# Editing a nanobody against a ferritin-like domain-containing protein

The target is a ferritin-like domain-containing protein: MSNKNEIIKSLQFLVTNLSQAADLHAMQSRIFASQGFSKLAEKYKEHAAEEREFVVKFMDRILDLGGELKLESKEGDKVYKDAVEFIKADFEVSKNGLCEVATFVENAKADYIRMIC

The starting nanobody, numbered sequentially along the chain: QVQLQESGGGSVQAGGSLKLSCAASGRTFSKYFMGWFRQAPGQDREFVATIINFRNRVYADSVKGRFTISRDNAKNTGYLQMNSLKPEDTAVYYCAAARDFLDVLDGDAEYWGQGTQVTVSS

A model of the two together, with the target as the first chain:
């Protein structure tokens, strides 16, 4: 029983955080698209979609365990206009992801990114 | 097939730090979710931490703020940084991996390491 309640708590935490992450990444995708960074925009569109798939799966698991779904508020993350500043702030970009971004960032002053690649 | 090997365990005084590693054999580690569990003598194996992605990590309440899970898919390695260690953290620590995140979170992981002993003296 305590293990079940701990799992429900963890899943609700993930539902709350991944839902906001999906919205953030969807917003960043549209900003990048408007700046002509079409591959970067597509990458973050895919991230948002994957995060939403996890949210649904975790909500279903909460219900299967007899838990209740909660709509929680969370302070929003910063939305960035500059692609390089967003990448510096986003810890999820791997070394390979940074190389991929550097390839497609048209006007980026991305010396840091090129050094990583 | 995934084989997991933990390392970095040992004895430390209370308040000390250790960093555990979980080396995975196989080039497909990036397709697996992973987590850490621990088992003290006479107790059930308990969840410690798991990671879904760089931003989303889940911890047992008993270790929040003291432990940090991470992974490096290029090195096929997961990590558990353990700070501010307490005698209650004494256990064998296991790395676990599964294709489904829920199997890791639930403790029903497909693959388990052999474990590494962590001993914290008062």
């Amino acid at each position: 029983m305590s293990n079940k309640n701990e799992i429900i708590k963890s899943l609700q935490f993930l539902v709350t955080n991944l839902s906001q992450a999906a919205d953030l990444h969807a917003m960043q995708s549209r900003i990048f698209a408007s700046q002509g960074f079409s591959k970067l925009a597509e990458k973050y569109k895919e991230h948002a979609a994957e995060e939403r798939e996890f949210v649904v799966k975790f909500m279903d698991r909460i219900l299967d365990l007899g838990g209740e779904l909660k709509l929680e508020s969370k302070e929003g993350d910063k939305v960035y206009k500059d692609a390089v500043e967003f990448i510096k702030a986003d810890f999820e970009v791997s070394k390979n992801g940074l190389c991929e971004v550097a390839t497609f960032v048209e006007n980026a002053k991305a010396d840091y990114i090129r050094m990583i690649c | 097939q995934v084989q997991l090997q933990e390392s970095g365990g040992g004895s430390v005084q209370a308040g000390g730090s250790l960093k555990l590693s979980c080396a995975a054999s196989g080039r497909t580690f990036s397709k697996y979710f992973m987590g850490w569990f621990r088992q003290a003598p006479g107790q059930d194996r308990e969840f410690v931490a798991t990671i879904i992605n760089f931003r989303n990590r889940v911890y047992a309440d008993s270790v929040k703020g003291r432990f940090t899970i991470s992974r490096d898919n290029a090195k096929n390695t997961g990590y558990l940084q353990m700070n501010s260690l307490k005698p209650e953290d004494t256990a064998v620590y296991y790395c676990a991996a599964a294709r489904d995140f829920l199997d890791v979170l639930d403790g029903d992981a497909e693959y388990w390491g052999q474990g590494t002993q962590v001993t914290v003296s008062s």

All structures and binding outcomes here are computed predictions, with nothing measured at the bench.

## Round 1: F101G

The binder's F101, in CDR3, rests against target L14 and F58. Replacing it with glycine is predicted to be strongly deleterious. No reliable pose emerges, probably because the edit uncovers a hydrophobic patch and makes the loop more flexible.

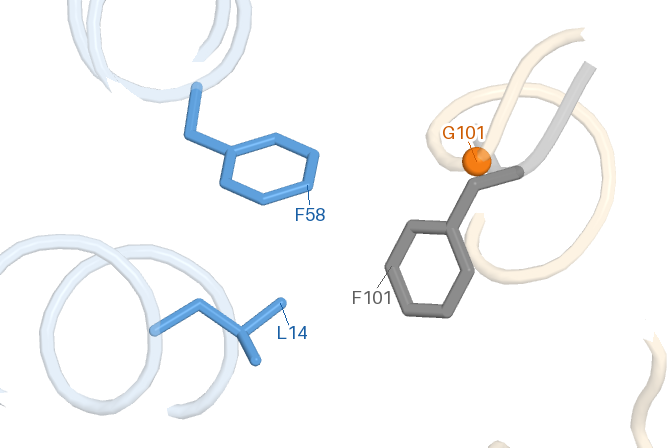
F101G beside target L14 and F58, with the old side chain in gray, the new residue in orange and target residues in blue. Only one of the repeated predictions is pictured each time, with dashes for its possible hydrogen bonds; the text follows the consensus of the predictions, so the two can differ.

## Round 2: L102N

Next along CDR3, L102 lies against target K57, F58 and R61. Asparagine here is predicted to be highly deleterious, leaving the binding mode uncertain. Leucine likely suits the aromatic ring and the nonpolar stems of lysine and arginine better than a polar amide does.

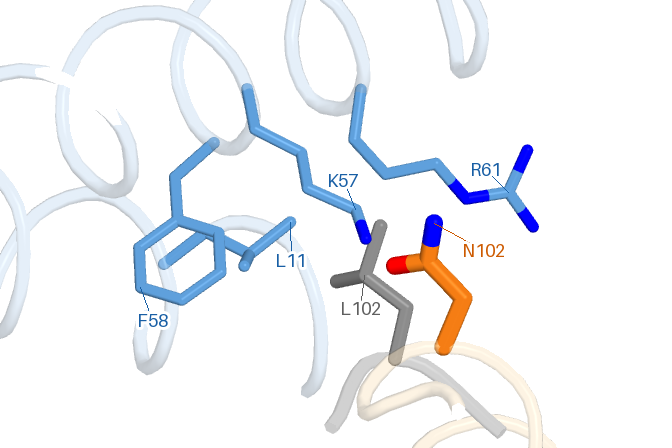
L102N, overlaid on the earlier pose, with target L11, K57, F58 and R61.

## Round 3: R55M

This edit puts methionine in place of CDR2's R55, which forms salt bridges with target D77 and D90. It is predicted to be deleterious. The variant cannot be placed with confidence, but the lost positive charge is a plausible cause.

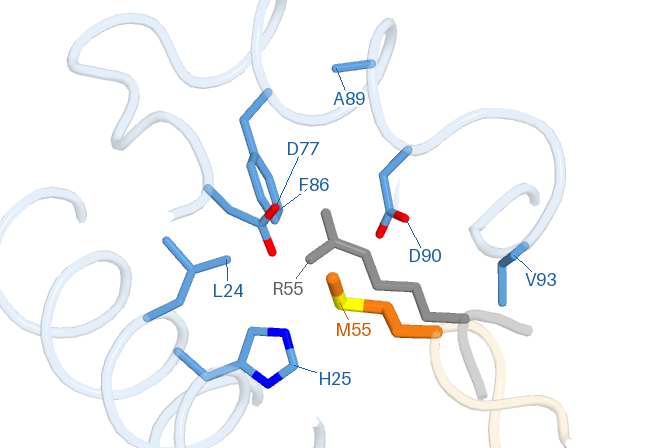
R55M with target residues including L24, D77, D90 and V93.

## Round 4: D100W

D100 in CDR3, the salt-bridge partner of target K57, becomes tryptophan. The prediction is strongly deleterious, with no dependable pose. The charge pair is gone and the bulky indole may be hard to accommodate.

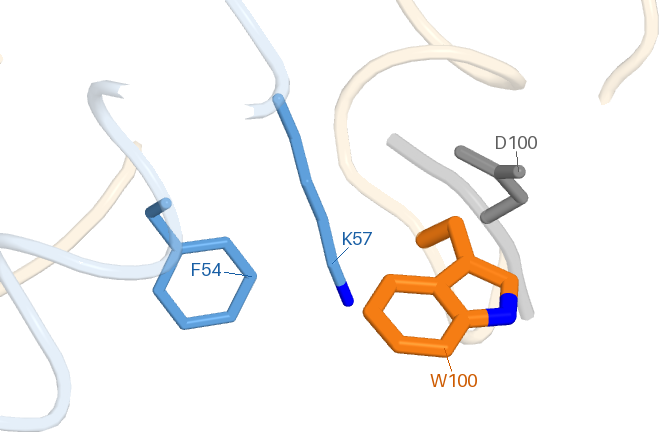
D100W next to target F54 and K57.

## Round 5: F33L

In CDR1, F33 touches target F54. Swapping it for leucine is predicted to be severely deleterious, so the starting sequence remains the best design so far. The modelled complex is unreliable, but since leucine is also hydrophobic, the ring's shape or reach may be what matters.

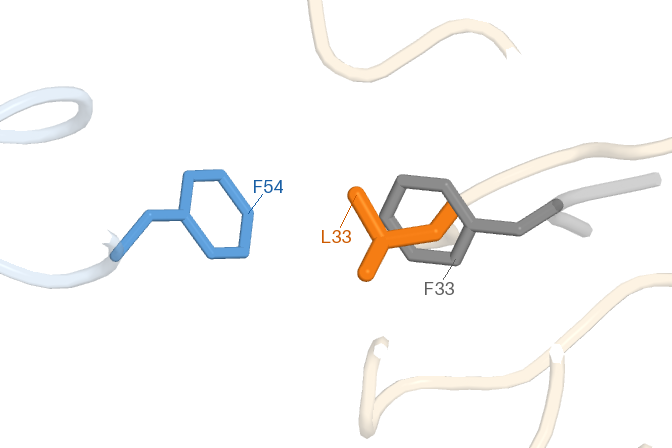
F33L alongside target F54.

## Round 6: F33Y/F54H

Two binder phenylalanines change together: F33, which contacts target F54, and the binder's own F54 in CDR2, which contacts target F91. The pair is predicted to be beneficial, and both edits carry forward.

Y33 still meets target F54, while H54 keeps the F91 contact and adds a hydrogen bond to the backbone of target D90. The binder also shifts, and its I52 now reaches target L14. Keeping both rings while adding a polar contact may help, though neither edit can be credited alone.

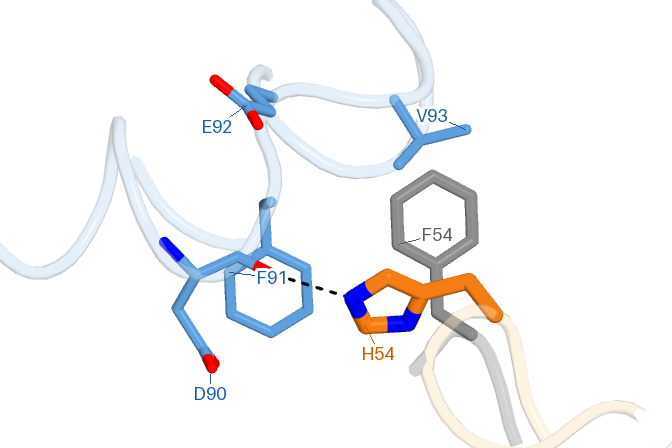
The F54H edit with target D90, F91, E92 and V93.

## Round 7: D100N

Binder D100, paired with target K57, becomes the similarly sized but uncharged asparagine. Against the best design so far, this is predicted to be deleterious.

N100 finds no lasting partner, and binder L102 also loses touch with K57. An unfavorable approach between framework D61 and target E6 disappears, apparently without compensating. With size nearly unchanged, the result points to the charge at position 100.

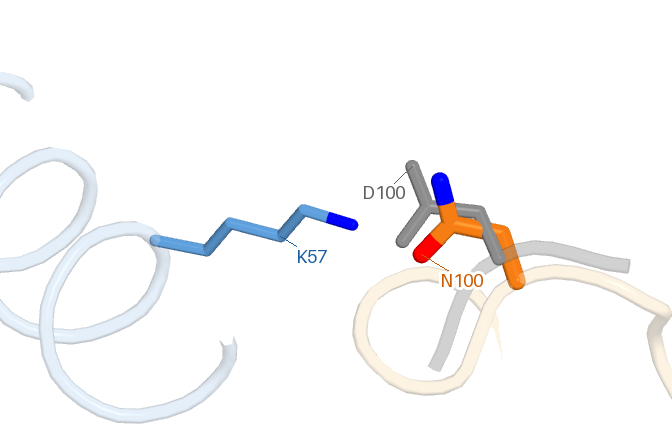
D100N near target K57.

## Round 8: I52F

I52 in CDR2 sits among target L14, F54 and F58. Phenylalanine here is predicted to be beneficial and joins the best design so far.

F52 keeps those partners and adds target L18, suggesting that the larger ring fills this hydrophobic surface better. Elsewhere, binder N56 moves from target L18 to L14, binder Y33 leaves target F54, and framework R45 gains a backbone-to-backbone hydrogen bond with target M1.

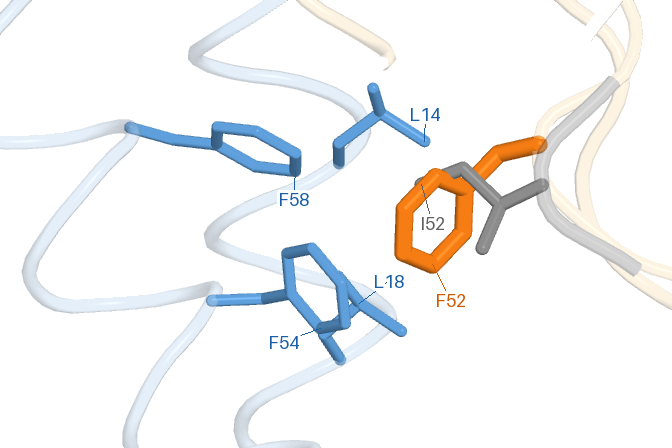
I52F among target L14, L18, F54 and F58.

## Round 9: L105Y

Tyrosine replaces CDR3's L105, which leans on target I7, S10 and L11. The edit is predicted to be deleterious.

Y105 retains those contacts and even hydrogen-bonds to S10, but binder F52 loses target L14. The bigger side chain may cost more in packing elsewhere than its hydrogen bond returns.

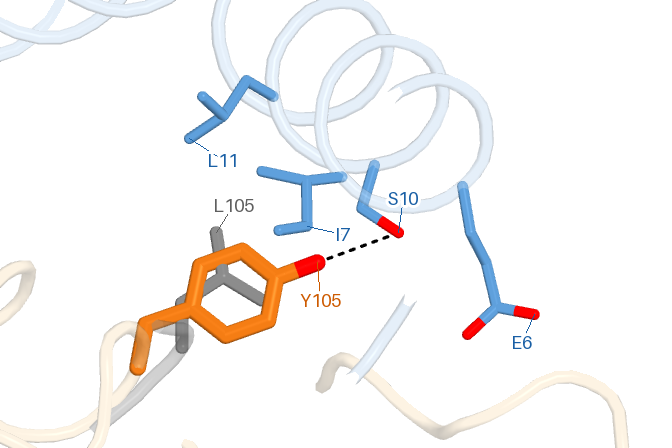
L105Y with target E6, I7, S10 and L11.

## Round 10: F52Y/R55L

Both edits fall in CDR2, where F52 covers target L14, L18, F54 and F58, and R55 currently pairs with target D77. Together they are predicted to be strongly deleterious.

Y52 keeps every partner but L14, and L55 makes no stable contact. A hydroxyl in nonpolar surroundings and the missing salt bridge could both contribute, and this round cannot separate them.

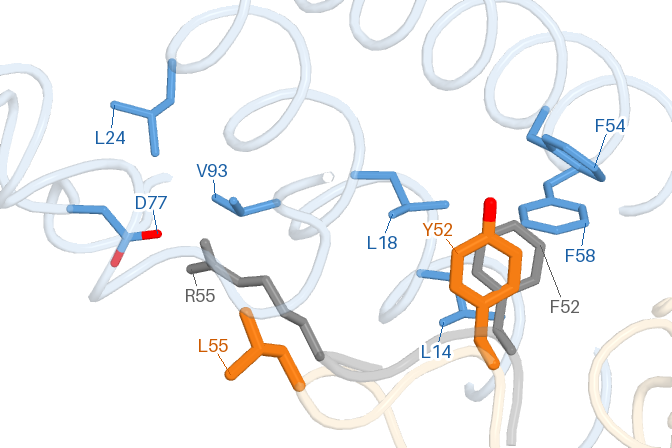
F52Y/R55L with target residues including L14, L18, F54, F58 and D77.

## Round 11: R55G

Binder R55, salt-bridged to target D77, now changes alone to glycine. The predicted effect is highly deleterious, and no convincing pose results. Glycine gives up the long side chain as well as the charge, and may also loosen CDR2.

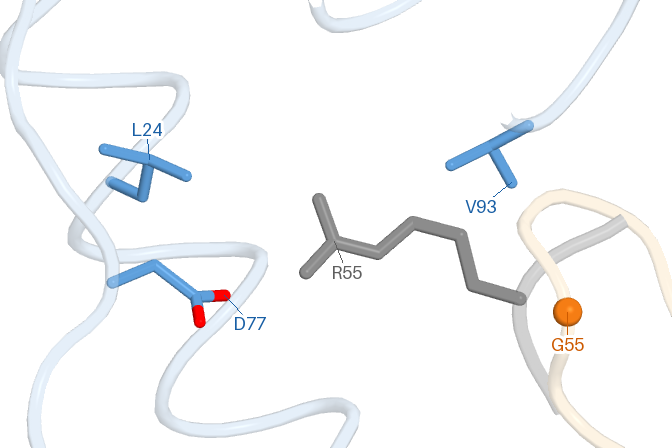
R55G, superimposed on the earlier pose, with target L24, D77 and V93.

## Round 12: H54G

In the best design so far, CDR2's H54 rests on target V93. Glycine here is predicted to be neutral, and histidine stays.

G54 has no persistent contact, and binder F52 slips off target L14. The histidine seems to add little in this background. Losing the F52 contact with L14 also appears tolerable, so that loss alone is a weak explanation for round 9.

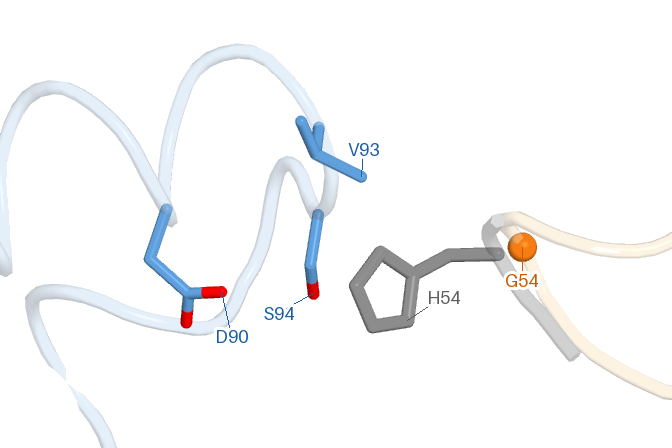
H54G beside target D90, V93 and S94.

## Round 13: F52D

Aspartate takes the place of binder F52, the ring against target L14, L18, F54 and F58. This is predicted to be severely deleterious, with no trustworthy binding mode. Burying a carboxylate among nonpolar side chains would mean stripping away its water without offering it a partner.

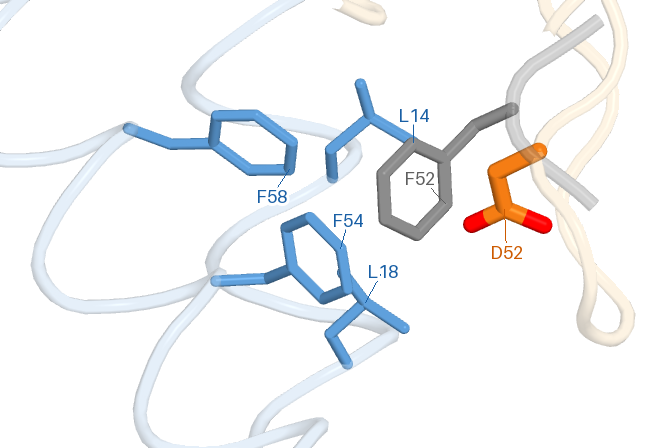
F52D with target L14, L18, F54 and F58.

## Round 14: L102Y

CDR3's L102, in contact with target K57, F58 and R61, becomes tyrosine. The change is predicted to be strongly deleterious.

Y102 stays against F58 and R61 and hydrogen-bonds to the K57 backbone, while binder H54 gains a hydrogen bond to target D90. However, binder D100 loses its salt bridge with K57. The larger ring probably disrupts an arrangement that leucine supports, and the new hydrogen bonds do not seem to make up for it.

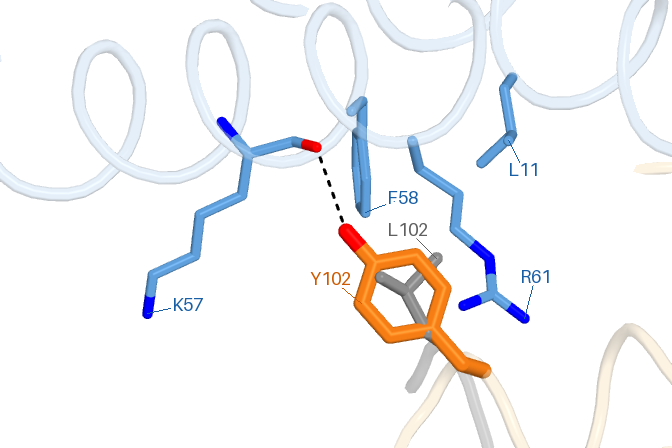
L102Y amid target L11, K57, F58 and R61.

## Round 15: F52N

Binder F52, on the patch formed by target L14, L18, F54 and F58, is edited to asparagine. The prediction is highly deleterious, and the pose is unresolved. Since an uncharged amide also fares poorly, aspartate's charge is unlikely to be the whole story in round 13. The site appears to need hydrophobic bulk.

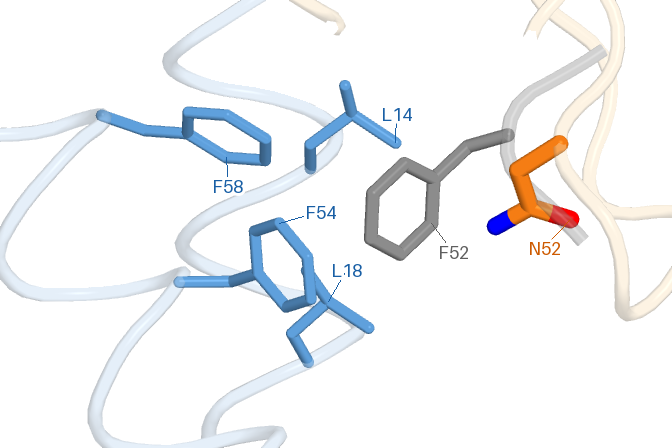
F52N, placed on the earlier pose, with target L14, L18, F54 and F58.

## Round 16: N53F

N53 in CDR2 only grazes target L18. Putting phenylalanine here is predicted to be deleterious. The new ring does settle against target F54, so the contacts do not explain the result.

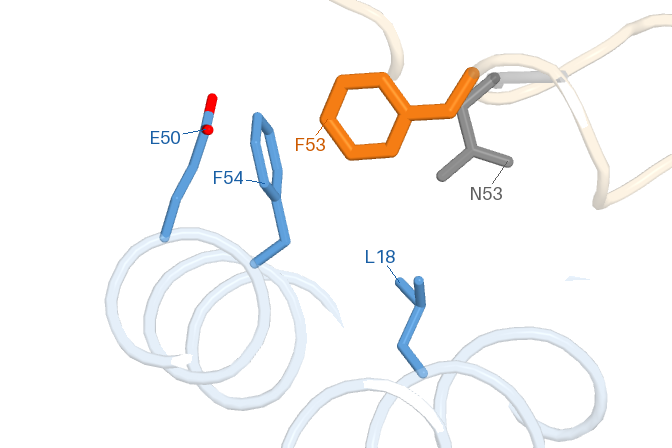
N53F near target L18, E50 and F54.

## Round 17: D106E

D106 in CDR3 forms a salt bridge with target R61. Lengthening it to glutamate is predicted to be beneficial, and the edit is kept.

E106 preserves the salt bridge and also lies against target I7. The extra methylene likely supplies reach and a little nonpolar surface at no cost in charge.

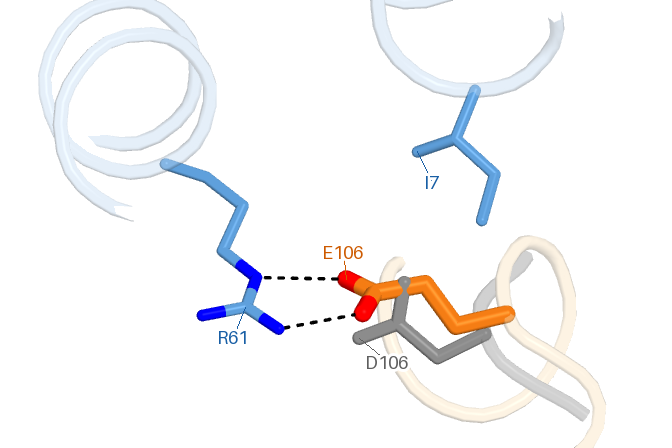
D106E with target I7 and R61.

## Round 18: R55G

With E106 in place, binder R55 pairs with both target D77 and D90. Glycine in this background is predicted to be strongly deleterious. G55 merely brushes target V93 and both salt bridges are gone, supporting the idea that arginine anchors CDR2 to these acids.

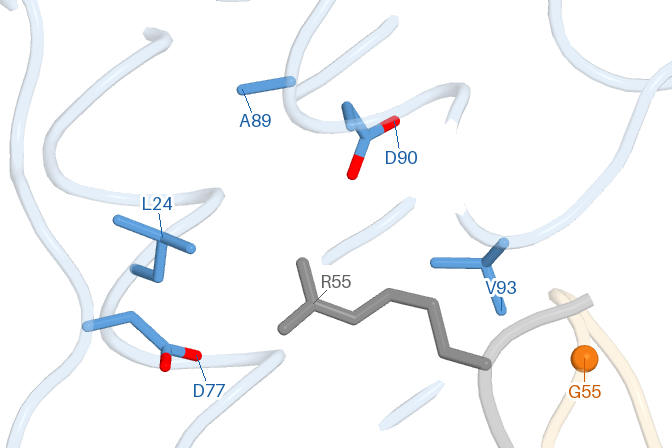
R55G with target L24, D77, A89, D90 and V93.

## The final design

The overall best comes from round 17 and carries F33Y/I52F/F54H/D106E. Relative to the start, this combination is predicted to be strongly beneficial, and its interface is modelled with confidence.

Final sequence: QVQLQESGGGSVQAGGSLKLSCAASGRTFSKYYMGWFRQAPGQDREFVATIFNHRNRVYADSVKGRFTISRDNAKNTGYLQMNSLKPEDTAVYYCAAARDFLDVLEGDAEYWGQGTQVTVSS

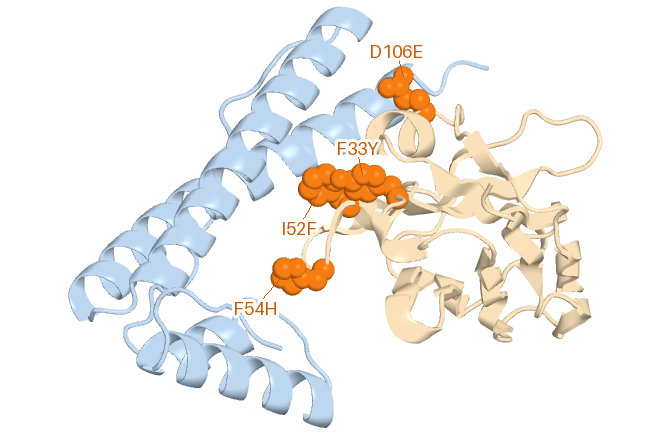
The final complex, with the target in pale blue, the binder in pale orange and side chains that differ from the start as orange spheres.

## What this target wants from a binder

The predictions favor hydrophobic cover for the helical surface formed by target L14, L18, F54 and F58. On the binder, that means phenylalanine at 52 and 101, and leucine at 102. Leucine is also preferred to tyrosine at 105. An aromatic ring looks safer than leucine at 33, although Y33 makes no direct contact in the final model.

Around this core, they favor complementary charges: binder R55 for target D77 and D90, D100 for target K57, and E106 for target R61. Binder position 54 appears more forgiving.

They argue against small polar residues at 52 or 102, glycine at 55 or 101, and removing the charge at 55 or 100. Aromatic rings at 53, 102 or 105 are also disfavored, even when they bring a new contact or hydrogen bond.